Q: A tryptophan on one strand of an RNA-binding protein from Vibrionaceae marks the site this nanobody is modelled against.

The target is: MKQHSLKIRTEYLNAILDGDKTFEIRENDRDFKVGDRIHLSDGNRYLVIRIKYITDFAQQDGYIVFSFDWIEGGKL

The starting nanobody is: EVQLVESGGGLVQPGGSLRLSCTASGMIDNIRGMGWYRQAPGNQRELAATITRYGGTFYADSVKGRFTISRDKNTVYLQMNSLKPEDTAVYYCHLVKPVGPFRNAKYWGQGTQVTVSS

Backbone model:
């Protein structure tokens, strides 16, 4: 299990927290795996997520879509 | 499904305090997060505070330092101190629950009115 750090725009973090955004689309430049944790930060707040499901269906080459659980978070 | 029952709203003077509570019942296994959104007349519903299942808390900038969210099992509380007229809104309990890999269900209470007026 690895932990990654990614930036996220504030509006997307808000959409995650309100329940609308259940996914991230990212270039798979870090070999993301189910069970990995990601520290998402907008520079002011952070949310640690754990990857639950990954697919590259209908994505451009090198890109994946993954869903996740919310693990912890707050203000930086 | 899930039912949310809110209480604790009312009329207070500026500088006063209120404590909102919201209890979830029904199919409430595996709650992802609970919180409070508010909607003032003429505005969109906006996040006031949310708490994740593992205790992470998030606040709107406009309420930070004045509001404190907490959770005890299936009940979420919002302690609102130093209330201002700008806090006048209907406060809605909000619950997010996963129902699939890429799907959440969102549940809302019926709302409780908070009015801050002299």

How do they meet?

A: The binder's CDR1 and CDR2 gather around target W70, while CDR3 reaches target D20, F23 and Y53. Every structure here, and every gain, loss or tie, is computed rather than measured. Numbering runs sequentially along each chain, not by an antibody scheme.

Q: If V96H/K106H were built, would it beat the starting design?

A: Probably not; it is predicted to fall far short. Binder V96 rests against target G19 and W70, while K106 forms a salt bridge with target D20. Mostly uncharged histidine would plausibly lose that bridge, but the variant has no reliable placement, and neither substitution is tested alone.

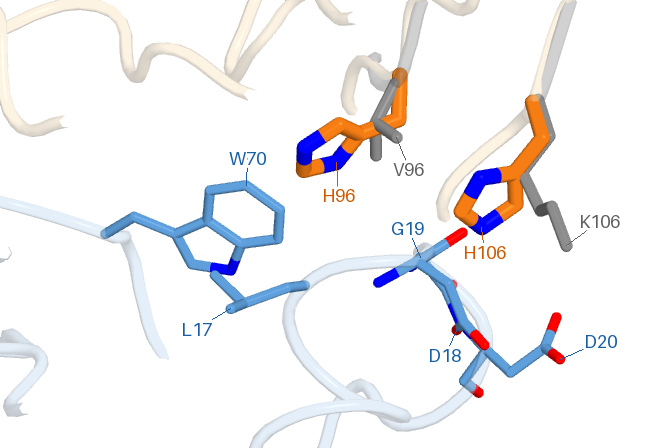
V96H/K106H overlaid on the earlier pose near target D18, G19, D20 and W70, with old side chains gray, new ones orange and target residues blue. These views use one predicted model apiece and draw its polar contacts as dashes; the description keeps to bonds found in a majority of the models.

Q: What's the likely effect of P101I?

A: Likely a gain in binding. Both residues lie against target Y53 and make a backbone hydrogen bond to target S67, so the contacts don't explain it. The working design now carries I101.

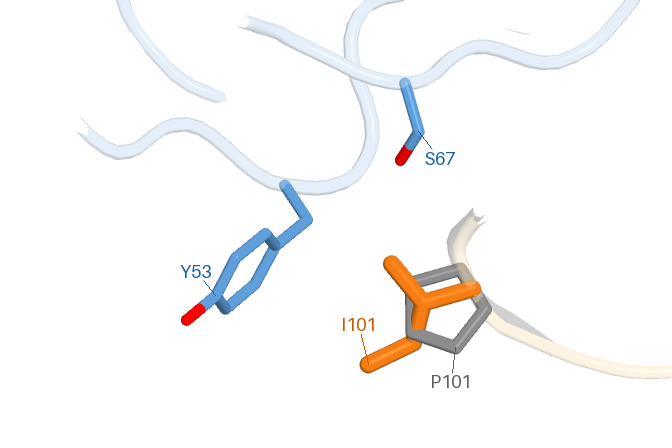
P101I beside target Y53 and S67.

Q: Is it true that T52N/N104D/K106T would impair recognition?

A: True, predicted recognition drops sharply, with no dependable pose. Beforehand, binder T52 grazes target W70 and I71, N104 hydrogen-bonds to target G19's backbone, and K106 pairs with target D20. Removing a positive charge and adding a negative one near that aspartate may be costly.

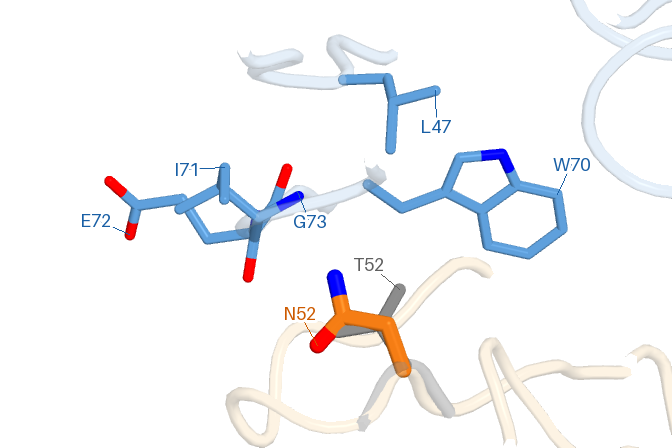
T52N overlaid on the earlier pose near target W70 and I71.

Q: Would F58K, once built, outdo the working design?

A: Probably not; it is expected to bind far worse, and its position is uncertain. Binder F58, in CDR2, covers target L17, R45, Y46, L47, G73 and G74. Lysine presumably suits this largely nonpolar patch poorly, especially beside an arginine.

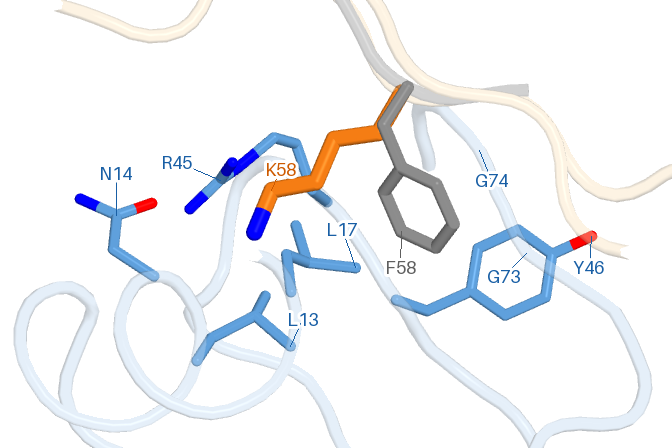
F58K overlaid on the earlier pose near target L17, R45 and Y46.

Q: What is R32P/F58W likely to do?

A: Likely a large loss in binding, with no convincing arrangement. Binder R32 forms a salt bridge with target D69 and hydrogen-bonds to target F68's backbone. Proline's side chain can do neither, and tryptophan might crowd the patch beneath binder F58. Either could be responsible.

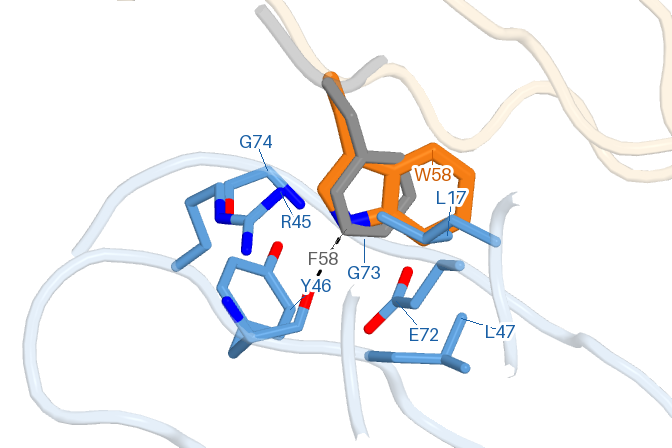
F58W among target L17, R45, Y46 and L47.

Q: T52E/F58P/R103K would impair recognition. True?

A: True, and severely, in the prediction. Binder T52 and R103 only brush the target, whereas F58 lies broadly across it. Losing that ring is a natural suspect, though the variant offers no trustworthy pose to check.

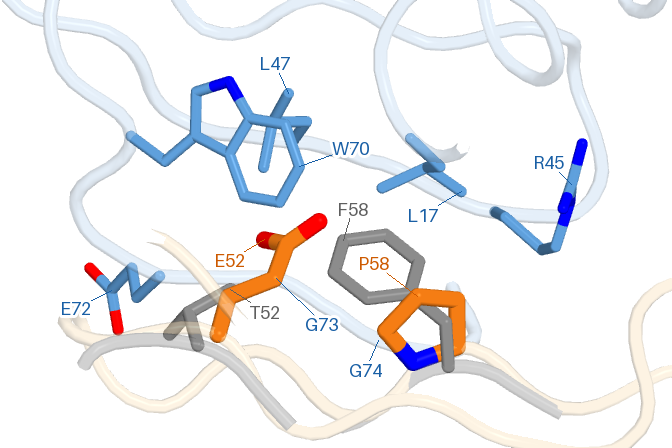
T52E/F58P overlaid on the earlier pose near target L17, L47 and W70.

Q: Assuming T52N/I101P/R103S were built, would it bind better?

A: Probably not; it is predicted to fall short. Binder N52 gains hydrogen bonds to the backbone of target W70 and I71, and S103 skims target T22 as arginine does. However, binder R32 loses contact with target F68 and W70, and P101 undoes the earlier improvement. Added hydrogen bonds need not mean a better design.

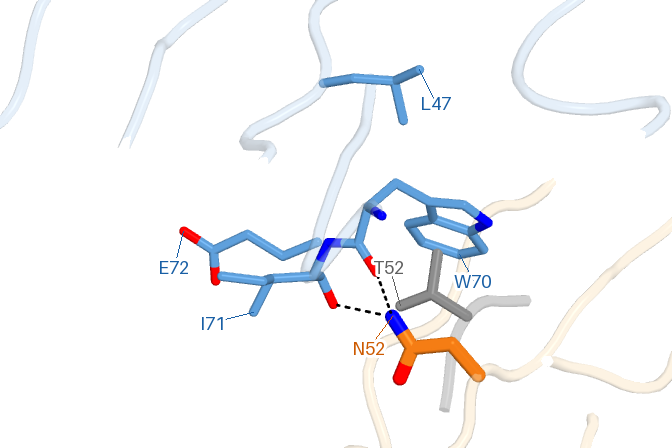
T52N beside target L47, W70, I71 and E72.

Q: What effect should Y59L have?

A: Likely no real change. Binder Y59 scarcely reaches target R45, and leucine makes no lasting contact, so there seems little to lose. The working design keeps Y59.

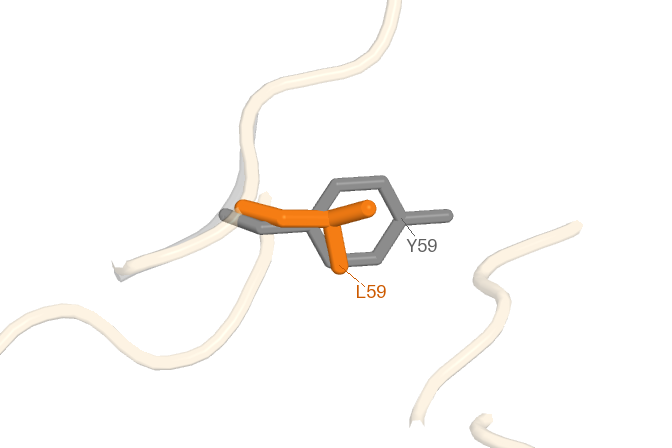
Y59L, with no target residue near enough to draw.

Q: Would it be true to say F58M impairs recognition?

A: No, predicted recognition holds steady. Methionine keeps the contacts with target L17, G73 and G74 but gives up R45, Y46 and L47. Set against F58K, this suggests nonpolar character matters more than an aromatic ring. The working design retains F58.

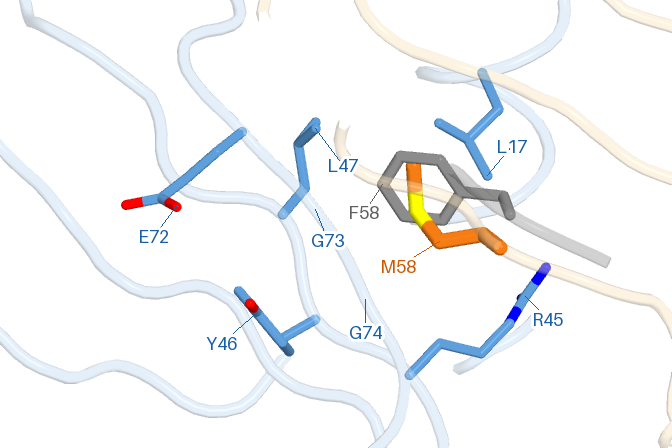
F58M near target L17, L47, G73 and G74.

Q: If T57G/R103P were made, would it beat the working design?

A: Probably not; modelled binding is far weaker, without a settled pose. Binder T57 only skims target G73 to K75, and R103 grazes target T22, so the contacts explain little. Flexible glycine or rigid proline might alter the loops' shapes.

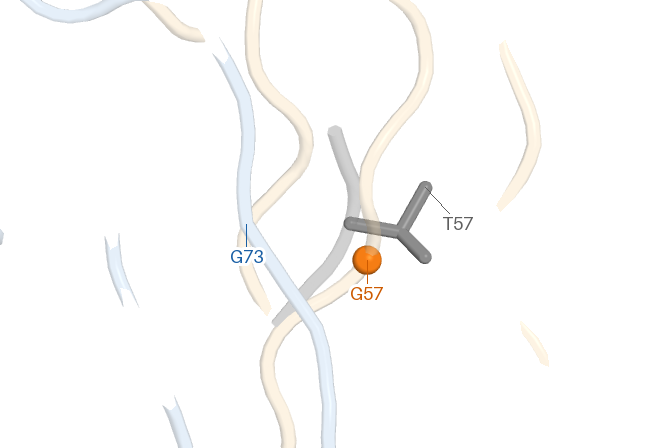
T57G beside target G73.

Q: What's the likely result of G33D/R103Y/N104D?

A: Likely a steep loss in binding, again with no reliable placement. Binder G33 lightly touches target W70, R103 brushes target T22, and N104 hydrogen-bonds to target G19's backbone. Aspartate lacks asparagine's donor group, and the target's nearby acids could repel both new charges, but no cause is isolated.

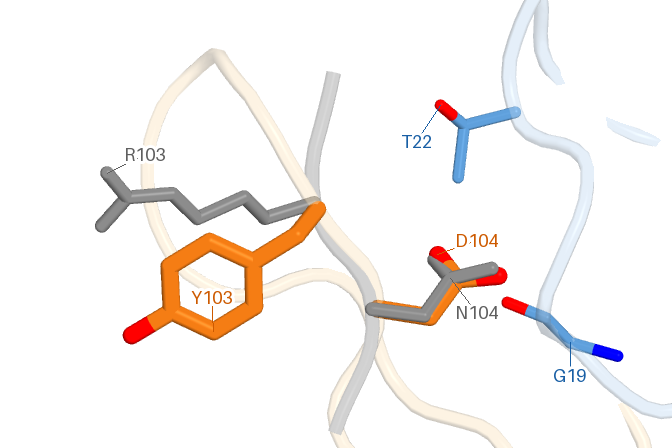
R103Y/N104D overlaid on the earlier pose near target G19 and T22.

Q: G33S/R53K/P98E would harm recognition. Is that so?

A: No, recognition is predicted to improve. Binder R53 and P98 have no steady partners, whereas K53 forms a salt bridge with target D69, and E98 with target K52, despite also lying near D69. Binder S33 still only grazes target W70, and R32 shifts from target F68 and D69 to the backbone of I16 and L17. The new charge pairs may explain the gain, and all three substitutions join the working design.

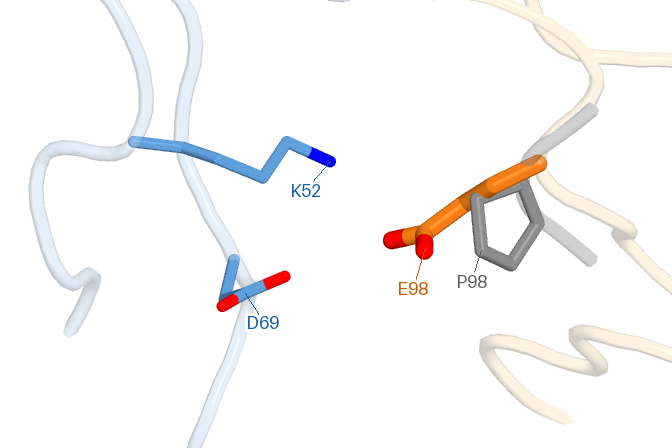
P98E beside target K52 and D69.

Q: Would a nanobody built with S33E/F58L/F102L do better?

A: Probably not; it is predicted to trail badly and cannot be placed with confidence. Binder F102, in CDR3, nestles among target F23, Y53, V65, F66 and S67. Leucines might underfill that site and the one beneath binder F58, or glutamate might crowd target W70.

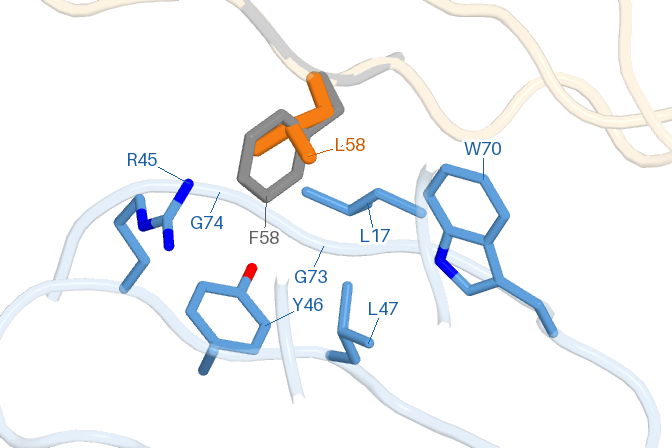
F58L overlaid on the earlier pose near target L17, L47 and W70.

Q: What's the likely effect of R32K/T52S?

A: Likely a large gain in binding. Where binder R32 reaches target I16 and L17, K32 recovers the salt bridge with target D69 and the hydrogen bond to F68's backbone, despite target K52 nearby. Binder S52 keeps threonine's contacts with target W70 and the I71 backbone and also packs against I71. Binder T57 gains a backbone-to-backbone hydrogen bond with target G73. Smaller side chains may let the loops settle closer, and both substitutions are carried forward.

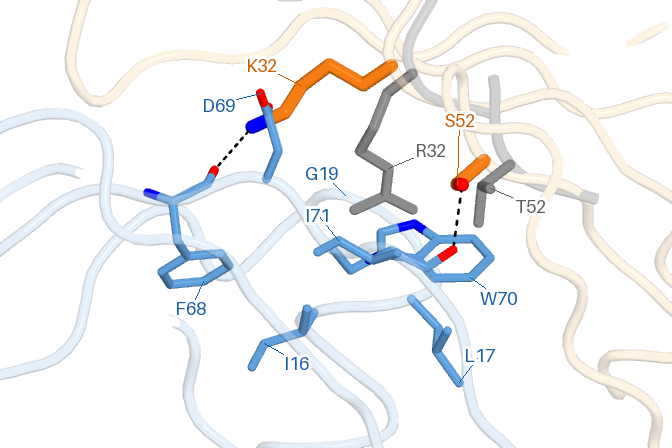
R32K/T52S near target L17, F68, D69, W70 and I71.

Q: Is it true that K32Y/T57N would impair recognition?

A: True, the computed loss is large. Binder Y32 keeps the bond to target F68 and leans on D69 and W70, but cannot form the salt bridge. Binder N57 loses the backbone bond to target G73. Either loss could matter.

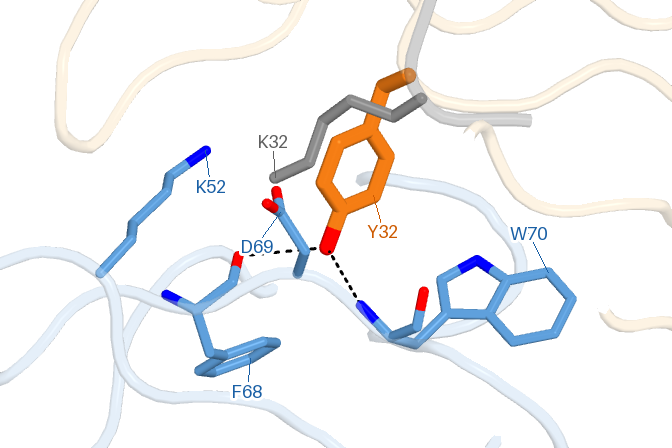
K32Y beside target K52, F68, D69 and W70.

Q: Assuming Y54R/F58S/F102N were built, would it beat the working design?

A: Probably not; it is expected to fall far short, with no credible pose. Binder Y54 hydrogen-bonds to target D69 and rests on I71, while binder F58 and F102 each cover a largely nonpolar patch. Replacing all three rings with polar groups probably strips away much of that packing.

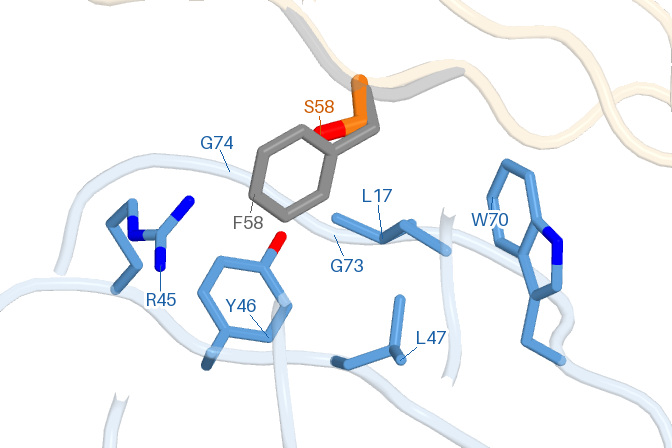
F58S overlaid on the earlier pose near target L17, L47 and W70.

Q: Which design comes out best?

A: The one carrying R32K/G33S/T52S/R53K/P98E/P101I, which has a confidently modelled interface and is predicted to bind far better than the start.

Its sequence is: EVQLVESGGGLVQPGGSLRLSCTASGMIDNIKSMGWYRQAPGNQRELAATISKYGGTFYADSVKGRFTISRDKNTVYLQMNSLKPEDTAVYYCHLVKEVGIFRNAKYWGQGTQVTVSS

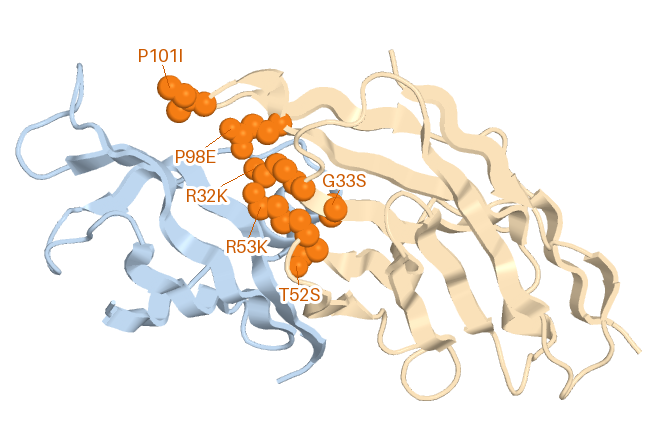
The whole final complex, with the target pale blue, the binder pale orange and side chains that differ from the start as orange spheres.

Q: What does this target want from a binder?

A: The predictions favor nonpolar cover on two patches: phenylalanine or methionine at binder position 58 over target L17, G73 and G74, and binder I101 and F102 around target Y53. They also favor matched charges, with binder K32 and K53 at target D69, binder E98 at target K52, and binder K106 at target D20. Small polar residues complete the best design, as binder S52, T57 and N104 hydrogen-bond to the target's backbone.

The predictions argue against lysine at binder position 58 and prefer isoleucine to proline at 101. Less certainly, since these substitutions come only in groups, they discourage acids at binder positions 33, 52 and 104, loss of the positive charge at 32 or 106, and removal of the ring at 102.